The target is an acetyltransferase from Bacillales.

Target sequence: MLCRYKKANEKIAMGLLSFMPEHKDVKKLQETICQYNSDPNWQLYLWKQDDDYIGLVGVEIKDNKWIVRHISVDPSHRGEGVGVEMIRKLYEMDVCGSIAADELTEPFIQKCLTMLEEADEEV

Starting minibinder sequence: NLPSEENLRVLVELLFAFKERIIRRMGIKTEEEIEEFYRMVLKESGGFSSEAAEAFIKLYRKLR

In silico complex, binder last:
Amino acid sequence: MLCRYKKANEKIAMGLLSFMPEHKDVKKLQETICQYNSDPNWQLYLWKQDDDYIGLVGVEIKDNKWIVRHISVDPSHRGEGVGVEMIRKLYEMDVCGSIAADELTEPFIQKCLTMLEEADEEV
Amino acid sequence: NLPSEENLRVLVELLFAFKERIIRRMGIKTEEEIEEFYRMVLKESGGFSSEAAEAFIKLYRKLR
Repeated sequence: MLCRYKKANEKIAMGLLSFMPEHKDVKKLQETICQYNSDPNWQLYLWKQDDDYIGLVGVEIKDNKWIVRHISVDPSHRGEGVGVEMIRKLYEMDVCGSIAADELTEPFIQKCLTMLEEADEEV
Repeated sequence: NLPSEENLRVLVELLFAFKERIIRRMGIKTEEEIEEFYRMVLKESGGFSSEAAEAFIKLYRKLR
């Protein structure tokens, strides 16, 4: 399930963020986590499954938009639909507007949205 | 450019927390298999060059 990040989970969150290419540079990784710790317009969520945090999604909230800035899935859980489920849950939480992506997250987000549209059509 | 040893040490420490679940989920039983999994992940997901991934693995071996 999607849980609000707390500083107590900082190490596992940094580990999940480190799977994104920009964070092979630890200075950048530290800047990212500091931003989520200090700026209320930057919110990080962790995906908890089987007592493990195995994914994350980070958003910037701007003008009633949730812009996905970071998304990562534990490599040992890839191909299991975790990303799609995280995005589905994020949509359920969005009370103010739309979910958008940036240049880094757009390919992942578009794939997830296509899969969610297919699932809704079967209802 | 290769990452500094300080940079790699931080990454090794962060990723060590994932070792037990990798073993459990992937059916990996040897240190060689764990190293190959990390090498693949770092290159495919983390944007590491082959040289940077090997530098990570060398440090992992010292710290494990």

All structures and binding outcomes described here come from computer predictions, and none has been measured.

Q: In the binder's first helix, Asn7 hydrogen-bonds to the backbone of target Lys24 and Val26 and rests against Val26. What does N7D do?

A: The variant is predicted to bind far worse than the start, which remains the working design. It has no reliable placement on the target. Aspartate matches asparagine in shape but lacks its side-chain NH2, so it probably cannot satisfy the target's backbone carbonyls.

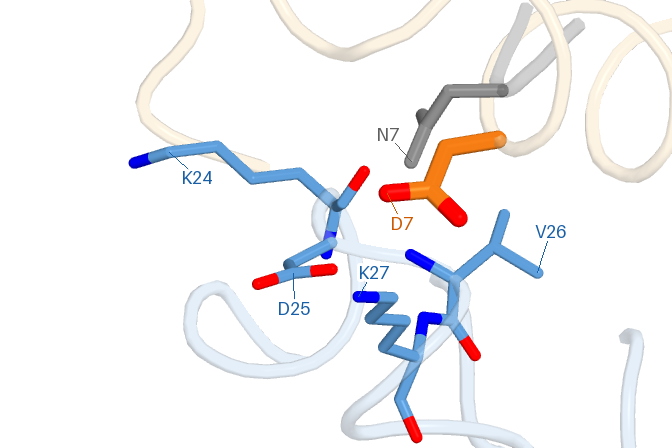
N7D overlaid on the starting pose near target Lys24, Asp25, Val26 and Lys27, with the old side chain gray, the new one orange and target residues blue. The close-ups each come from a single predicted structure, whose polar contacts are dashed; some don't hold up in repeat predictions, and the text doesn't count them.

Q: Binder Arg21 lies against target Asp52, hydrogen-bonds to the Tyr53 backbone and forms a salt bridge with Asp74. Binder Met26 touches target Ser76, and Phe37, in the binder's second helix, covers target Pro75 and Ser76. How does R21T/M26L/F37N fare?

A: It underperforms badly in silico, with an uncertain pose, and is dropped. Losing arginine's reach and charge or phenylalanine's broad surface could be responsible, but this trial cannot separate the mutations.

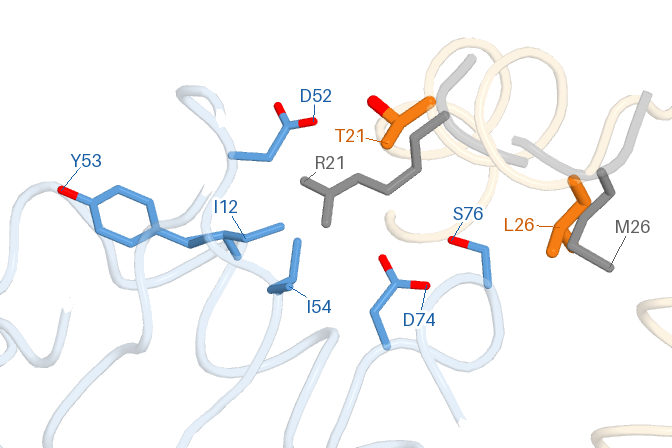
R21T and M26L overlaid on the starting pose, with target Ile12, Asp52, Tyr53, Ile54, Asp74 and Ser76.

Q: Phe48, in a binder loop, leans on target Lys24. What happens with F48L?

A: The modelled interaction gets much weaker, so Phe48 stays. No dependable pose emerges. Leucine is also hydrophobic, but a flat ring may cover the long hydrocarbon stem of lysine better.

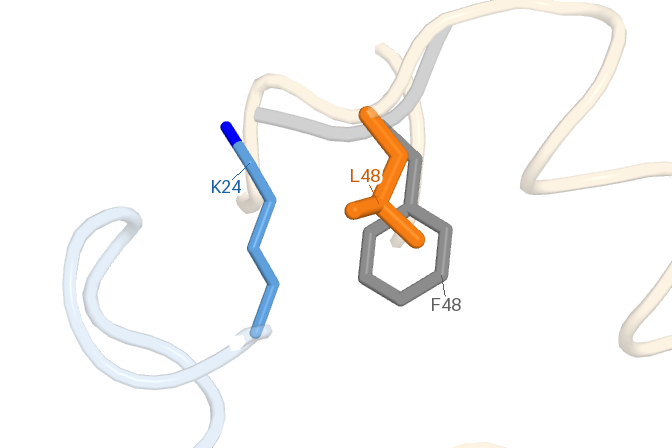
F48L overlaid on the starting pose beside target Lys24.

Q: Binder Leu11 touches target Lys24 and Val26, while binder Phe18 sits among target Ile12, Gly15, Leu16, Phe19 and Asp74. Binder Arg25 hydrogen-bonds to target His77 and the Ser76 backbone and pairs with Glu80. What follows from L11Y/F18Y/R25H?

A: These mutations are predicted to weaken binding greatly and are set aside. The binder's position becomes unclear. One possibility is that Tyr18 forces a hydroxyl into a snug, mostly nonpolar site, though either other mutation could contribute.

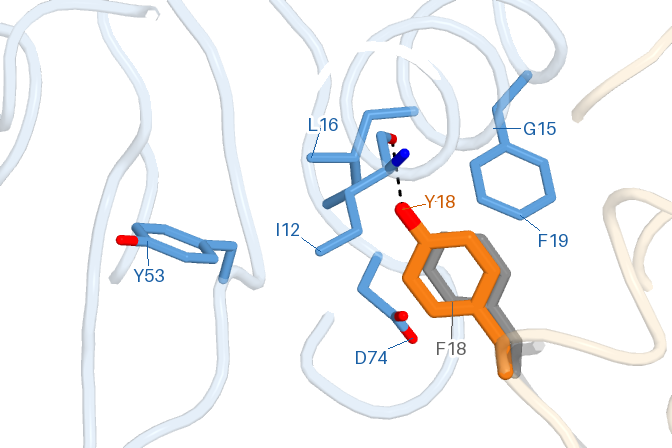
F18Y among target Ile12, Gly15, Leu16, Phe19, Tyr53 and Asp74.

Q: N7H/R25S changes both the asparagine that bonds to the target's Lys24 and Val26 backbone and the arginine that reaches its Ser76, His77 and Glu80. What is the effect?

A: Predicted binding is far worse, and the working design stands. With no trustworthy pose, the cause is open: histidine's ring may not reproduce the amide's bonding geometry, and serine may be too short for arginine's partners.

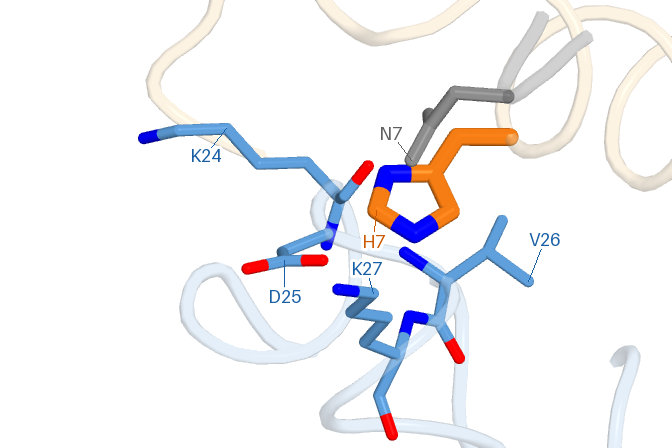
N7H overlaid on the starting pose near target Lys24, Asp25, Val26 and Lys27.

Q: In the binder's second helix, Glu36 has no lasting target contact, and Gly46 only grazes target Phe19, Pro21 and Lys24. What does E36N/G46V bring?

A: It outperforms the start in silico and becomes the working design. Val46 settles against target Phe19 and Lys24, while Asn36 still has no regular partner. Valine filling space that glycine left empty is the likely explanation, although neither mutation is tested alone.

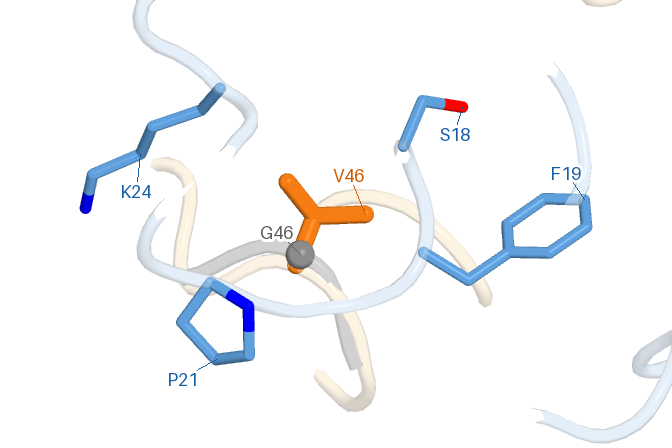
G46V with target Ser18, Phe19, Pro21 and Lys24.

Q: Binder Arg24, in the first helix, forms a salt bridge with target Asp52. How does R24K compare?

A: Predicted binding is about the same, and Arg24 is retained. The new lysine makes no consistent target contact, which suggests that this salt bridge contributes little.

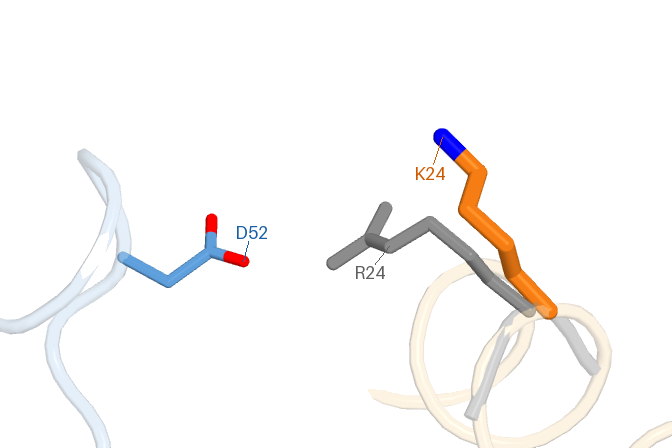
R24K beside target Asp52.

Q: N7G removes the side chain that bonds to the backbone of target Lys24 and Val26. What results?

A: The variant underperforms the working design by a wide margin in silico and is discarded. It cannot be placed with confidence. Glycine loses the side-chain bonds and may loosen the helix. Together with the aspartate and histidine variants, this points to a need for asparagine's amide.

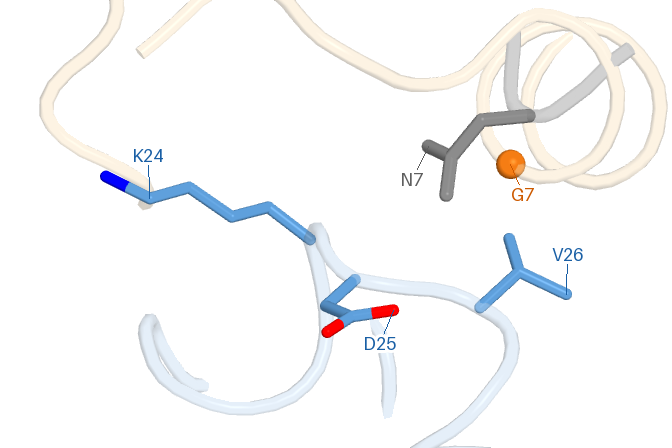
N7G overlaid on the working design's pose near target Lys24, Asp25 and Val26.

Q: Binder Leu11 rests on target Lys24 and Val26, and binder Glu13 just brushes target Lys11. How does L11F/E13H do?

A: It is predicted to bind much worse and is not kept. Yet Phe11 retains leucine's partners and adds target Ser18, and His13 lies against target Lys11. Binder Leu14 also reaches target Gly15, and binder Arg21 gains a salt bridge to target Asp52. These contacts do not explain the loss, a reminder that touching more need not mean fitting better.

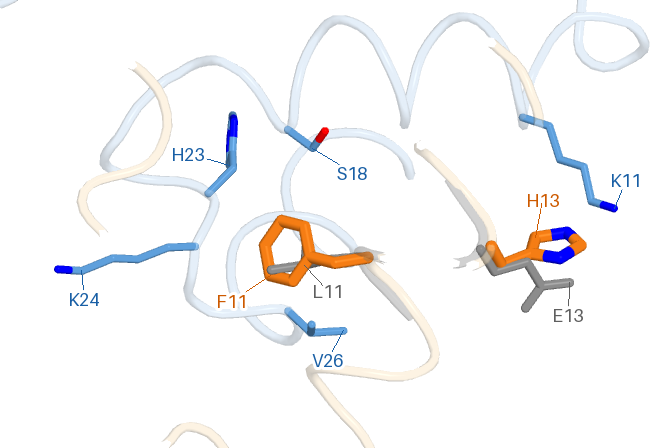
L11F/E13H with target Lys11, Ser18, His23, Lys24 and Val26.

Q: Ala17, in the binder's first helix, scarcely reaches target Ile12. What does A17L change?

A: The modelled interaction gets stronger, and the mutation joins the working design. Leu17 nestles against target Lys11 and Ile12, and binder Leu14 now meets target Gly15. The longer side chain probably buries nonpolar surface that alanine left uncovered.

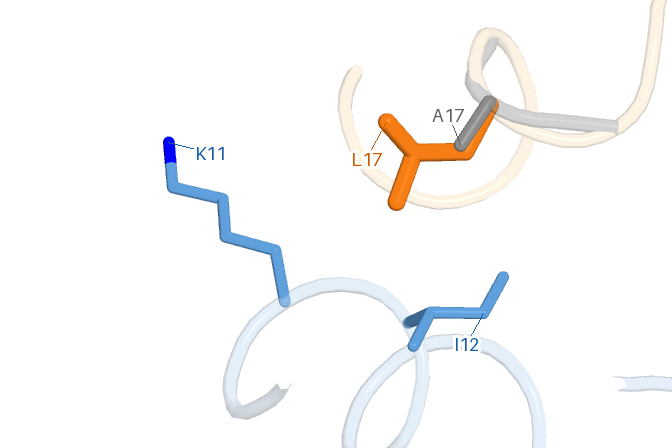
A17L beside target Lys11 and Ile12.

Q: Along the same helix, Leu15 touches target Phe19, Ile22 skims target Ser76, and Arg25 engages target Ser76, His77 and Glu80. What comes of L15W/I22T/R25N?

A: The variant is predicted to bind better, and all three mutations are carried forward. Trp15 stays against target Phe19 and hydrogen-bonds to Ser18, while Thr22 sits against target Ser76. Asn25 keeps the bond to the target's Ser76 backbone, still touches His77 without bonding to it, and trades the Glu80 salt bridge for a hydrogen bond. Binder Val41 loses contact with target Phe19. Tryptophan may help by offering both a nonpolar face and an NH donor, but the gain belongs to the set.

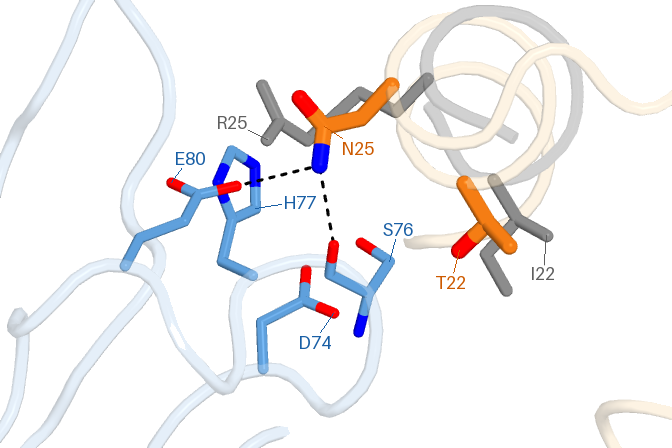
R25N and I22T with target Asp74, Ser76, His77 and Glu80.

Q: Binder Leu11 contacts target Lys24 and Val26, binder Arg21 engages target Asp52, Tyr53 and Asp74, and second-helix Ser45 hydrogen-bonds to target Arg78. How does L11I/R21E/S45P fare?

A: It underperforms heavily in silico, has no settled pose and is rejected. Glu21 would put negative charge near the target's aspartates, and proline may distort the binder's helix. Each mutation's share is unknown.

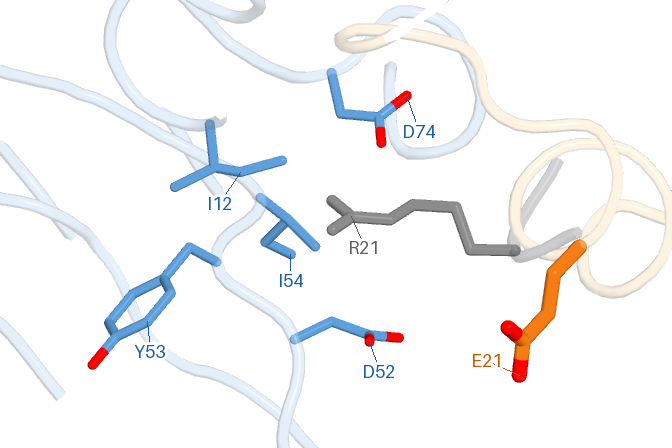
R21E overlaid on the working design's pose, with target Ile12, Asp52, Tyr53, Ile54 and Asp74.

Q: Binder Val10 and Leu11 both touch target Val26, with Leu11 also on target Lys24, while binder Arg21 meets target Asp52, Tyr53 and Asp74. What does V10S/L11R/R21L do?

A: The combination is predicted to weaken binding sharply, leaving the working design unchanged. No convincing complex forms in the model. Plausibly, polar residues suit target Val26 poorly, while leucine can supply neither arginine's salt bridge nor its hydrogen bond.

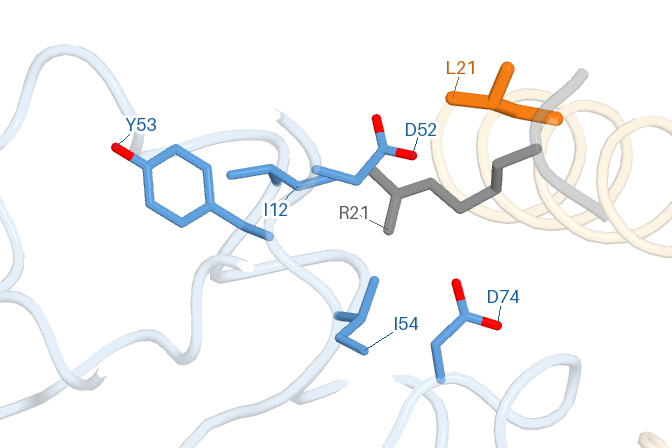
R21L overlaid on the working design's pose, with target Ile12, Asp52, Tyr53, Ile54 and Asp74.

Q: Binder Asn25 contacts target Ser76, His77 and Glu80, binder Ser45 bonds to target Arg78, and the backbone of Gly47, in the binder's loop, bonds to target Lys24. What about N25Y/S45N/G47E?

A: The modelled interaction becomes far weaker, and the variant is dropped. Its pose is unreliable. Tyrosine may be too bulky, or the loop may need a backbone shape that glycine adopts easily, but neither idea is tested separately.

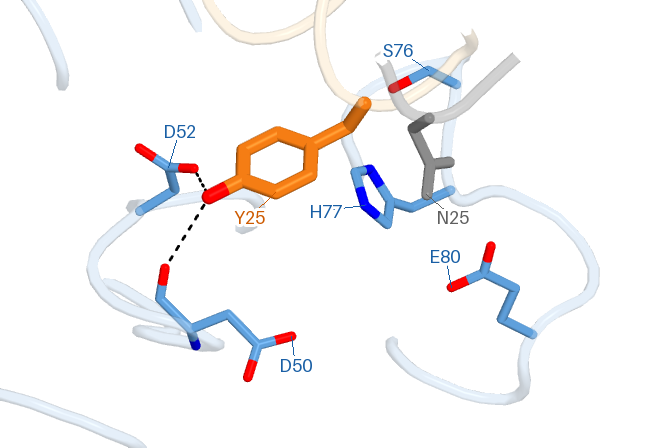
N25Y with target Asp50, Asp52, Ser76, His77 and Glu80.

Q: S45E puts a negative charge where serine hydrogen-bonds to target Arg78. What happens?

A: The variant performs about equally in silico, so Ser45 remains. Glu45 forms a salt bridge with target Arg78, but the cost of drawing charged groups out of water may offset their attraction.

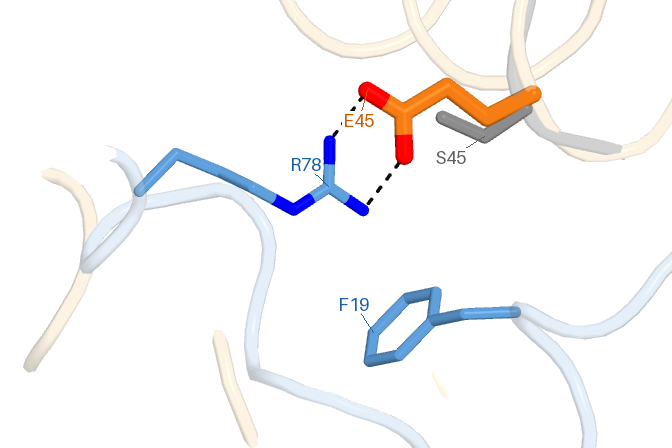
S45E with target Phe19 and Arg78.

Q: Binder Phe37 covers target Pro75 and Ser76, binder Val46 touches target Phe19 and Lys24, and binder Phe48 also meets that lysine. How does F37V/V46A/F48N compare?

A: It is predicted to bind far worse and is not adopted. The model finds no clear pose. Each mutation removes nonpolar surface, so lost packing is the likely cause, in line with F48L.

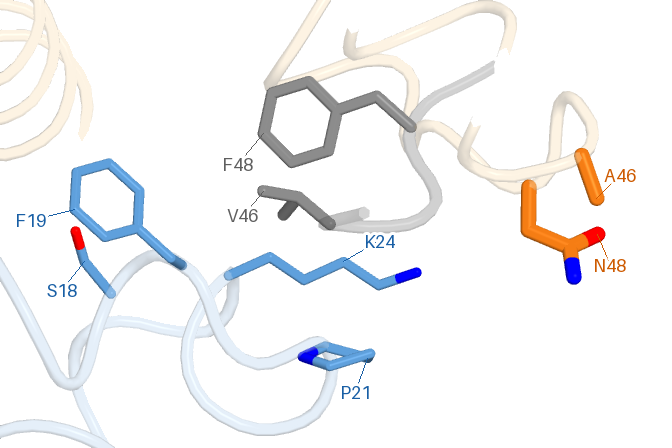
V46A and F48N overlaid on the working design's pose, with target Ser18, Phe19, Pro21 and Lys24.

The best design in the series carries L15W/A17L/I22T/R25N/E36N/G46V. It has a confidently modelled interface and is predicted to bind far better than the start.

Final sequence: NLPSEENLRVLVELWFLFKERTIRNMGIKTEEEIENFYRMVLKESVGFSSEAAEAFIKLYRKLR

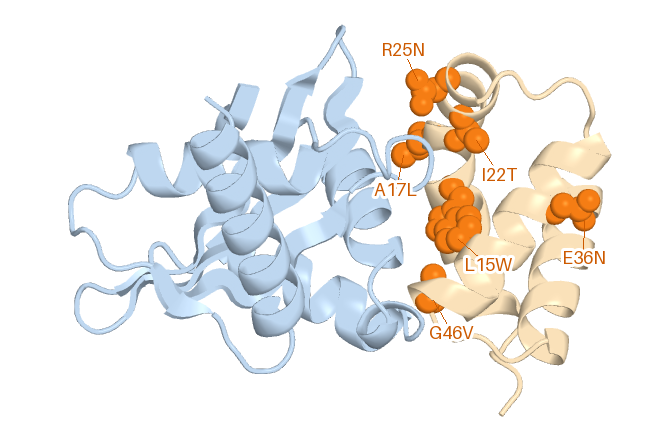
The final complex, with the target pale blue, the binder pale orange and side chains that differ from the start as orange spheres.

The predictions favor a close fit around target Lys24 and Val26. Single mutations support an asparagine at binder position 7 and an aromatic ring at 48. The best design completes this patch with Val10, Leu11, Val46 and the backbone of Gly47.

Along the target helix from Lys11 to Phe19, they favor substantial nonpolar side chains: binder Leu14, Trp15, Leu17 and Phe18, of which only Leu17 has its benefit isolated. Near target Asp52 and Asp74, they favor the long, positive Arg21. Around target Pro75 to Glu80, the preferred binder combines small polar Thr22 and Asn25 with nonpolar Met26, Phe37 and Val41. The evidence for Arg21 and this last patch comes only from contacts and grouped mutations.

The predictions argue against replacing binder Asn7 or shrinking Phe48 and, less directly, against changing Leu11 or Arg21 or shrinking Phe37. Salt bridges are not worth pursuing for their own sake, since losing one at binder position 24 or adding one at 45 leaves predicted binding about level.